# Substitutions in a minibinder for a bacterial DUF6883 protein

The target was a bacterial DUF6883 domain-containing protein.

Target sequence: MKLPYGNLVDRQQIIDKLTTYSLNFEHKEGKHKARLFRDQLGIVLENQEILLTALLQAAINKELMYQTTSEYGNKYVIDFNLTTEVGTSIIRSCWIIRIGEVYPRLITVYPID

Starting binder sequence: NEREEAEDAAFQASLTFDQRQEADMQAQLFIYRVDEVRESGRVTRAAIERLRRLFESLLRRYKVTKSQRRRAREKLDAL

Folding the sequences together gives this model.
């Protein structure tokens, strides 16, 4: 099973999440993810297009690793491999489709291996 | 229980939506990982110790509720 409405992911919502959180070295919680992306893959804000493109493609093409329900909506996990000049990692991306909406939002993204 | 639910609701009201969603997702993924180890049939001392370290990391890194923590601990202790 694939991410429902994966072709309707808002590109700008992902850019905002990466910019303000997952690739943000000044964010209290996100800086740990930003550090992993830099060290394992060489991904930082300046080349975020590599990760953005991979996330958009994964949202359309990859099978779900895990899915669950919550009072706020349905949640989904997609794991995918990403290779850069620095290395290869398994990327975990977590998504929500909120109640009353028909498109996924990125909750978080980080390397797990 | 209703007291724990009320305390959790107050705790969650102090968090952003994104914080709540990430904590919930991470707690559920931890439980999923524990269940994978149990179903593998290879519940070794080393595997349990790795899971205990992951449990402590979950509590340290994410704003989990008392209910989420209790359920995750119960799953771990059942191994």
């Amino acid at each position: 099973m694939k991410l429902p409405y994966g072709n309707l992911v808002d590109r700008q919502q992902i850019i905002d999440k990466l910019t303000t959180y997952s690739l943000n070295f000044e964010h209290k919680e996100g800086k740990h993810k930003a550090r992993l992306f830099r060290d394992q893959l060489g991904i930082v804000l300046e080349n975020q297009e590599i990760l953005l493109t991979a996330l958009l493609q994964a949202a359309i093409n990859k099978e779900l690793m895990y899915q669950t329900t919550s009072e706020y909506g349905n949640k989904y996990v997609i794991d995918f491999n990403l290779t850069t000049e620095v290395g290869t990692s398994i990327i975990r991306s977590c998504w929500i489709i909120r109640i009353g909406e028909v498109y996924p939002r990125l909750i978080t993204v980080y390397p797990i291996d | 229980n209703e007291r724990e639910e009320a305390e959790d609701a107050a705790f969650q009201a102090s968090l952003t939506f994104d914080q709540r969603q990430e904590a919930d997702m991470q707690a559920q993924l931890f439980i999923y990982r524990v269940d994978e180890v149990r179903e593998s049939g290879r519940v070794t001392r080393a595997a349990i110790e790795r899971l205990r370290r992951l449990f402590e990391s979950l509590l340290r890194r994410y704003k989990v509720t008392k209910s989420q923590r209790r359920r995750a601990r119960e799953k771990l202790d059942a191994l």

All structures, and every judgment that binding rose or fell, were computed predictions that no experiment checked.

## The central helix against the target's strands

The first candidate, M25→I + Y32→F, came out far behind the starting design in the prediction. On the binder's second helix, M25 had rested against target K75, V77 and C94, and Y32 against target Y66. The substitutions introduced a branched side chain and removed a hydroxyl, but the complex could not be modelled reliably, so the contacts offered no explanation. The starting design remained the template, the best design so far on which each candidate was built.

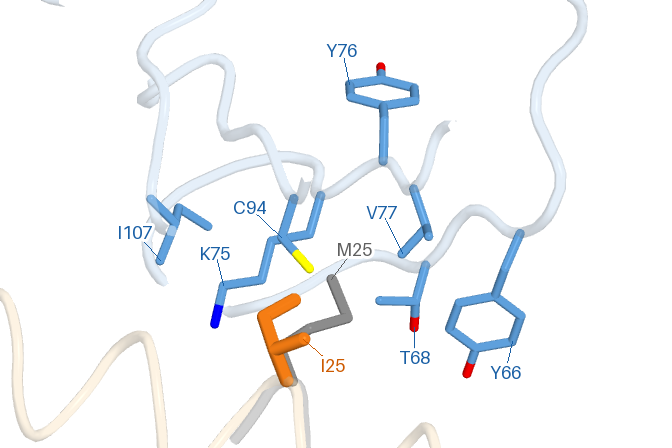
M25→I, overlaid on the earlier pose near target K75, V77 and C94, with the old side chain gray, the new one orange and target residues blue. Only one of the repeated predictions is pictured each time, with dashes for its possible hydrogen bonds; only those that persist from model to model count as bonds in the text.

Q28→W + Y32→Q was computed to be favorable and became the template. Binder W28 preserved the glutamine's contacts with target Y66 and T68, including a hydrogen bond to T68, and binder Q32 still lay against Y66. Elsewhere, binder L29 exchanged target V77 for R92, while binder E36 and Y62 gained hydrogen bonds to target Y66 and K33, respectively. A broad indole with a slimmer neighbor may have covered this strand better, though neither substitution was tested alone.

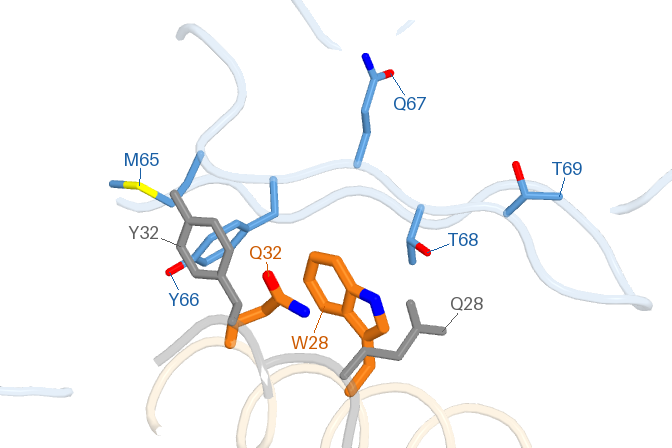
Q28→W + Y32→Q beside target Y66, Q67 and T68.

D24→E + W28→L + R50→K gave a predicted loss and was dropped. Binder E24 kept the salt bridge to target K75 and added a hydrogen bond to S70, but binder L28 only grazed target Y66 and T68. The recently gained contacts of binder L29 and E36 also vanished. Since binder position 50 had no lasting contact in either form, removal of the indole seemed the likeliest cause.

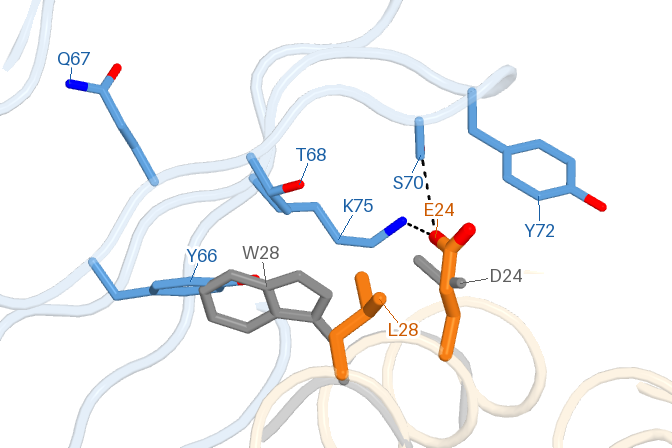
W28→L and D24→E with target Y66, T68, S70 and K75.

With W28→Q + E36→Y, the candidate was much less likely to bind, by the model. Binder Q28 still met target Y66 but lost T68, and binder Y36 offered no stable replacement for the glutamate's hydrogen bond to Y66. Binder L29 also left target R92. Both substitutions plausibly loosened the hold on the same strand, and neither was kept.

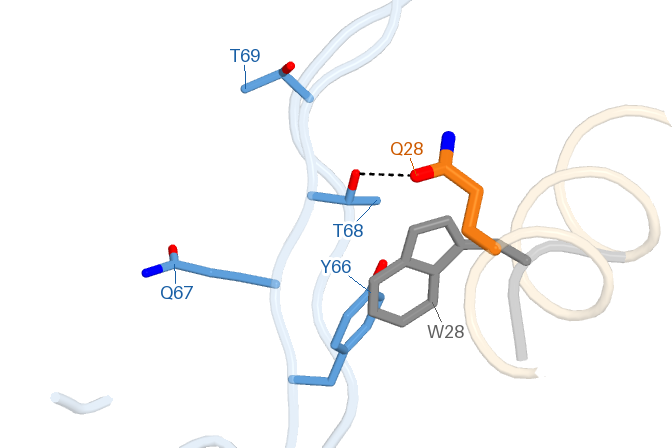
W28→Q next to target Y66 and T68.

M25→I + E36→Q + K63→H came out ahead in the prediction, and all three substitutions were carried forward. Binder I25 retained target K75, V77 and C94, and binder Q36 retained the hydrogen bond to target Y66. In a binder loop, K63 had sat near the similarly positive target K28, whereas H63 hydrogen-bonded to target E29. Relief of that repulsion may have helped. The result also showed that isoleucine, part of the first candidate, could be accommodated in this setting.

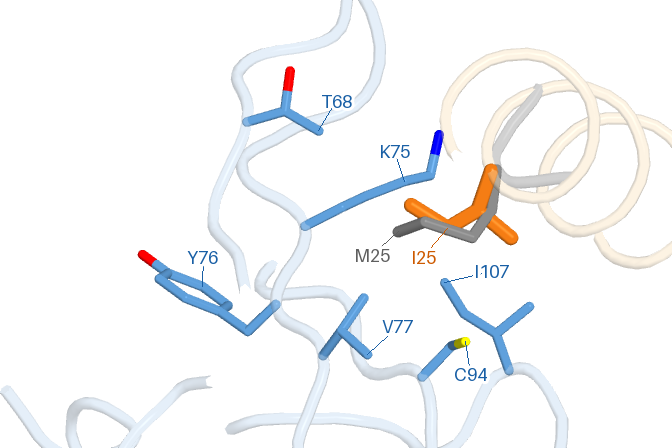
M25→I among target K75, V77 and C94.

## Polar contacts around target K75 and K33

A large predicted loss followed Q21→E + W28→S + S57→D, leaving the template unchanged. Binder Q21 had nestled among target Y72, K75, I96 and I107. Glutamate kept I96, made a backbone hydrogen bond with K75 and formed a salt bridge to target R98, but gave up Y72 and I107. Binder S28 hardly reached target Y66, and binder position 57 stayed off the interface. The new charge pair apparently could not repay the lost packing.

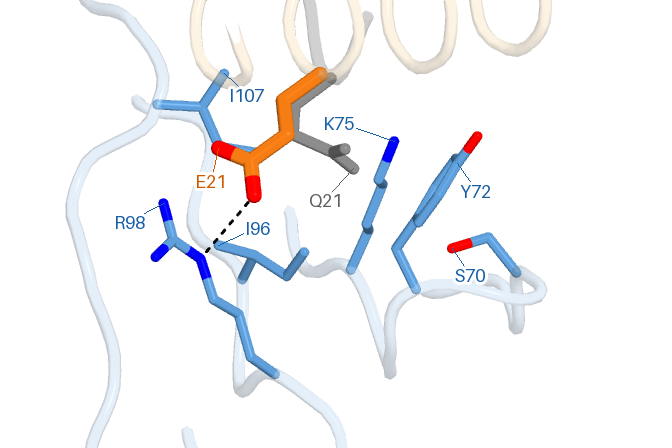
Q21→E with target Y72, K75, I96, R98 and I107.

R20→Q + D24→N was expected to be a much weaker binder and was set aside. Binder R20 had merely brushed target Y72, while binder D24 had formed a salt bridge with target K75. Asparagine has aspartate's shape without its charge, so losing that pairing was a reasonable suspect, but there was no dependable model of the complex to confirm it.

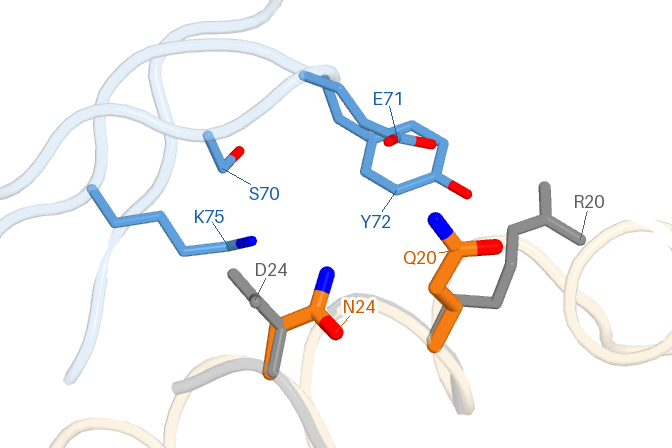
R20→Q + D24→N, overlaid on the template's pose near target Y72 and K75.

E22→L + R61→K was computed to be strongly unfavorable, and the template stood. Binder E22 had hydrogen-bonded to target Y21 and T108 and paired with target K33, while R61, on the binder's third helix, had leaned on target H32. The candidate could not be placed with confidence. A leucine side chain can make none of those polar bonds, although the lysine may also have contributed.

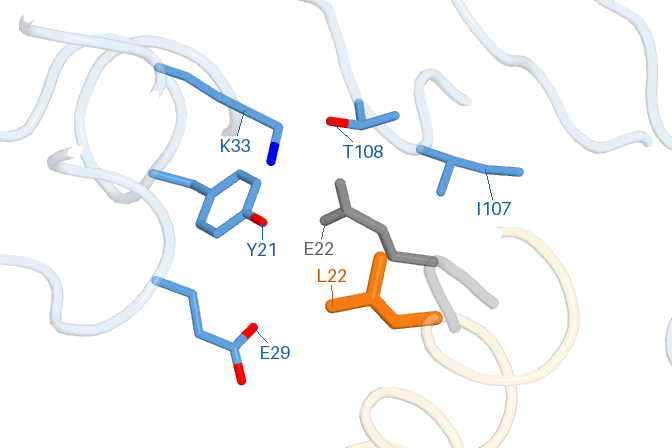
E22→L, superimposed on the template's pose beside target Y21, K33 and T108.

D24→E + Q26→M brought a predicted gain and became the new template. The longer acid at binder position 24 maintained the salt bridge to target K75 and also reached S70 with a hydrogen bond. Binder M26 gave up a hydrogen bond to target Y110 but stayed against that residue, whose aromatic ring suits methionine. Either substitution could have supplied the gain, and the return of E24 strengthened the suspicion that W28→L had caused the third candidate's loss.

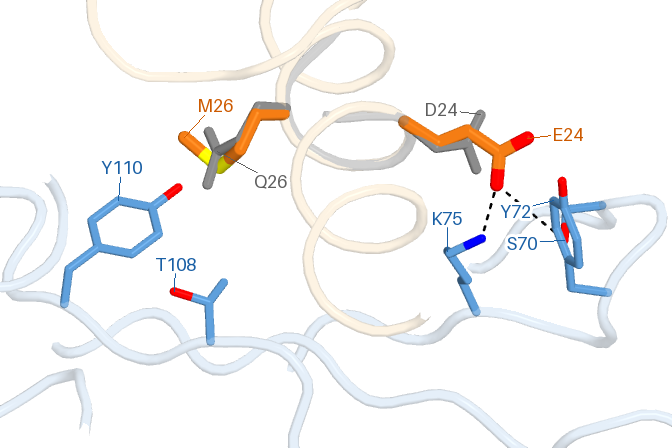
D24→E + Q26→M with target S70, K75 and Y110.

By the model, Q21→L + R61→T was less likely to bind, so it was not adopted. Binder L21 still touched target Y72, I96 and I107, but a backbone hydrogen bond replaced the glutamine's packing and hydrogen bond with target K75. The short binder T61 no longer engaged target H32. The cost could have arisen at either site.

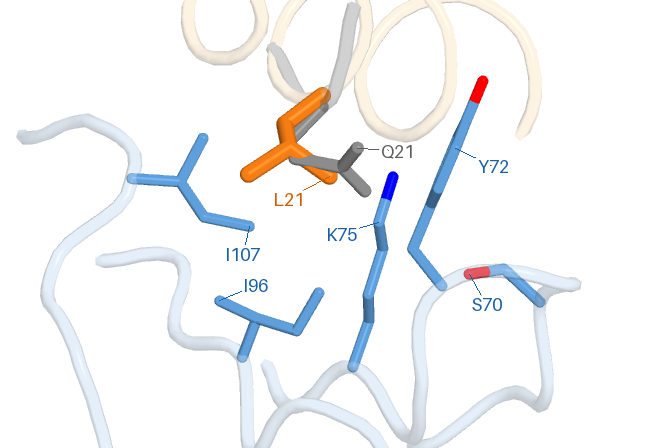
Q21→L amid target Y72, K75, I96 and I107.

## The third helix and the neighboring central contacts

M26→L + R60→V + R61→Y fell behind the template in the prediction and was discarded. Binder L26 still met target Y110, binder Y61 still met target H32, and binder position 60 had no persistent partner before or after. Binder L29 even regained target V77. These contacts did not explain the loss.

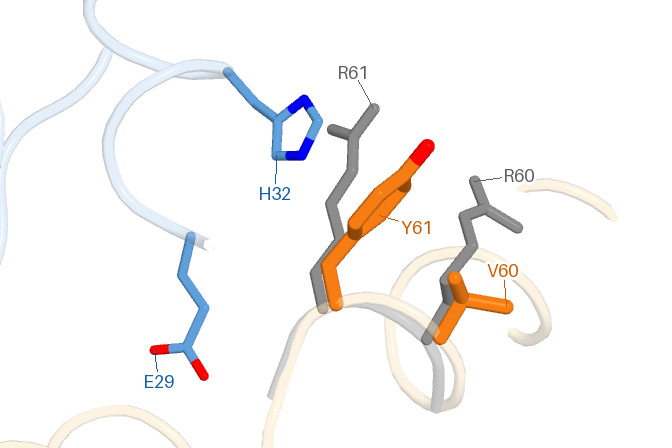
R60→V and R61→Y with target E29 and H32.

For E22→R + W28→Y, the predicted loss was large, and no trustworthy binding arrangement emerged. Arginine put a positive charge where binder E22 had paired with target K33, and tyrosine replaced the indole that had covered target Y66 and T68. Repulsion and a poorer ring fit were both plausible causes. Neither substitution was retained.

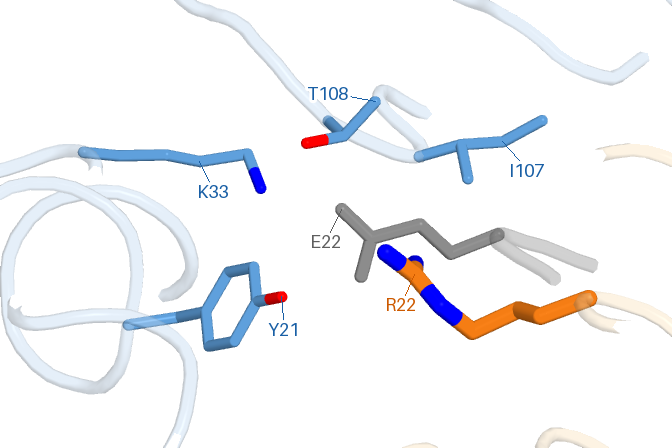
E22→R, laid onto the template's pose near target Y21, K33 and T108.

R20→Y + R61→P came out far behind in the prediction and was dropped. Binder Y20 made fuller contact with target Y72 than the arginine had, but binder P61 lost target H32 and only skimmed E29. Proline lacks the backbone NH used in helical hydrogen bonding, so it may also have disturbed the binder's third helix.

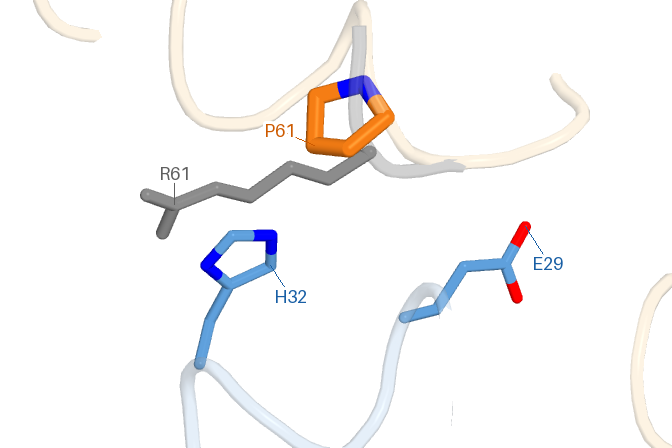
R61→P near target E29 and H32.

Q32→R + D35→E left predicted binding about the same, and the template was kept. Binder R32 touched target Y66 more lightly than glutamine had, while neither acid at binder position 35 held a steady contact. This stretch of the second helix appeared to tolerate some exchange of polar residues.

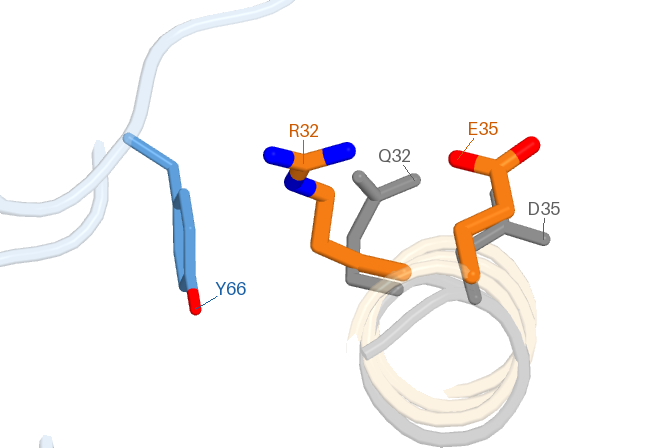
Q32→R + D35→E with target Y66.

## Along the binding helix, from target K17 to Y66

D18→E + R61→K was much less likely to bind, by the model, and was rejected. The template had a salt bridge from binder D18 to target K17, along with binder R61 against target H32. Both substitutions preserved charge, which suggested that length or shape mattered at one or both sites. The candidate's placement was too uncertain to say more.

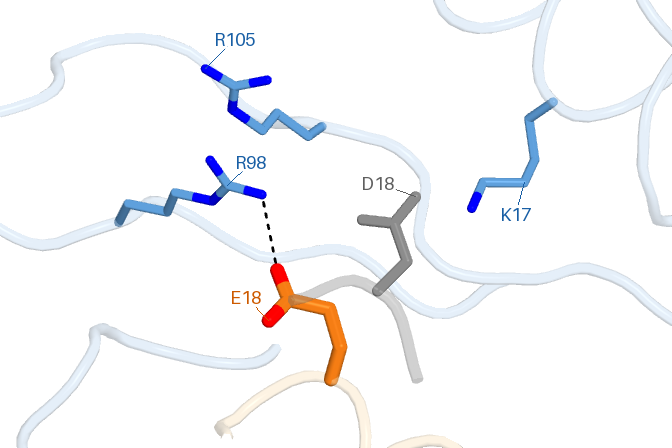
D18→E, overlaid on the template's pose with target K17, R98 and R105.

E24→M + Q32→L + R61→Y was computed to be unfavorable and went no further. Binder M24 settled against target Y72, abandoning the bonds to S70 and K75. Binder L32 and Y61 kept their respective partners, target Y66 and H32, but binder I25 lost target V77, binder L29 lost target R92, and binder W28 lost its hydrogen bond to target T68. Added nonpolar surface seemed a poor trade for these interactions.

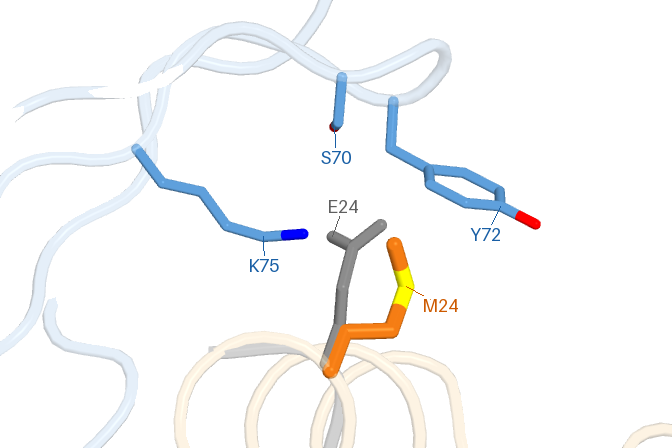
E24→M beside target S70, Y72 and K75.

The candidate D18→E + W28→Q + R61→K was expected to be a far weaker binder than the template, which stayed in place. It altered the partners of target K17, Y66, T68 and H32, and yielded no reliable complex. Because D18→E + R61→K had already produced a large predicted loss, this result said little about position 28 itself.

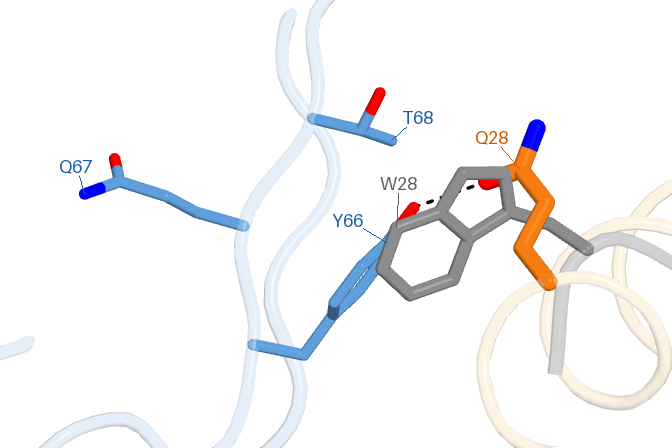
W28→Q, superimposed on the template's pose beside target Y66 and T68.

F17→L + D18→F + E24→D produced a large predicted loss and was not kept. Binder F17 had spanned target Y72, I96 and R98, whereas leucine reached only Y72. Binder F18 replaced the salt bridge to target K17 with glancing contacts to K17 and I107, and binder D24 held target K75 but lost S70. Packing and polar bonding thinned together, so no single substitution could be blamed.

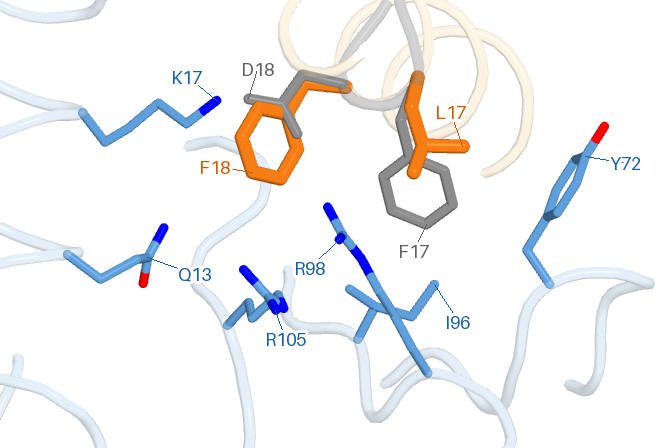
F17→L and D18→F with target K17, Y72, I96 and R98.

## What the predictions favored at this interface

The best design carried D24→E + M25→I + Q26→M + Q28→W + Y32→Q + E36→Q + K63→H. It came out far ahead of the starting design in the prediction, with a confidently modelled interface.

Final binder sequence: NEREEAEDAAFQASLTFDQRQEAEIMAWLFIQRVDQVRESGRVTRAAIERLRRLFESLLRRYHVTKSQRRRAREKLDAL

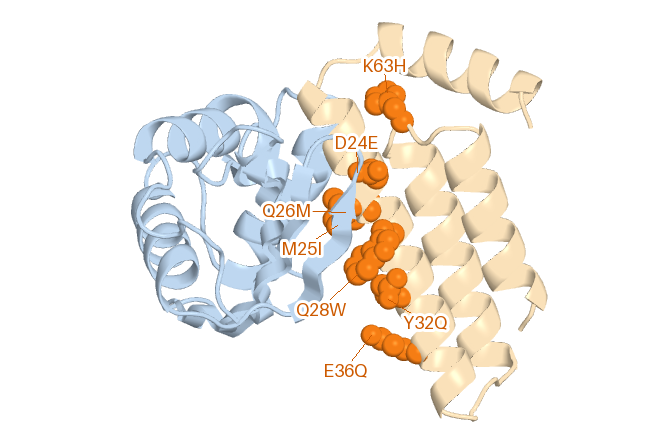
The whole final complex, with the target pale blue, the binder pale orange and side chains that differ from the start as orange spheres.

The binder's second helix carried most of the interface. Against the target's strands and the adjoining loop, the predictions favored substantial packing groups: binder F17 on target Y72, I96 and R98, binder I25 on target K75, V77 and C94, binder M26 on target Y110, and binder W28 on target Y66 and T68. Binder L29 and the amides Q32 and Q36 completed the cover around Y66.

Among these groups, the predictions favored acids facing the target's lysines, with binder D18, E22 and E24 paired to target K17, K33 and K75, respectively. They also favored a neutral amide at binder position 21, where glutamine could both pack and hydrogen-bond. At the edge, the preferred design had binder R61 against target H32, binder Y62 bonded to target K33, and histidine at binder position 63 in place of a lysine near target K28.

Because substitutions always came in groups, these preferences remained inferences. The predictions argued against shrinking binder F17 or W28, neutralizing or reversing the paired acids, and replacing binder R61. Even exchanges that kept the charge could accompany a large predicted loss, so this target appeared to require a suitable reach and shape as well as a complementary charge.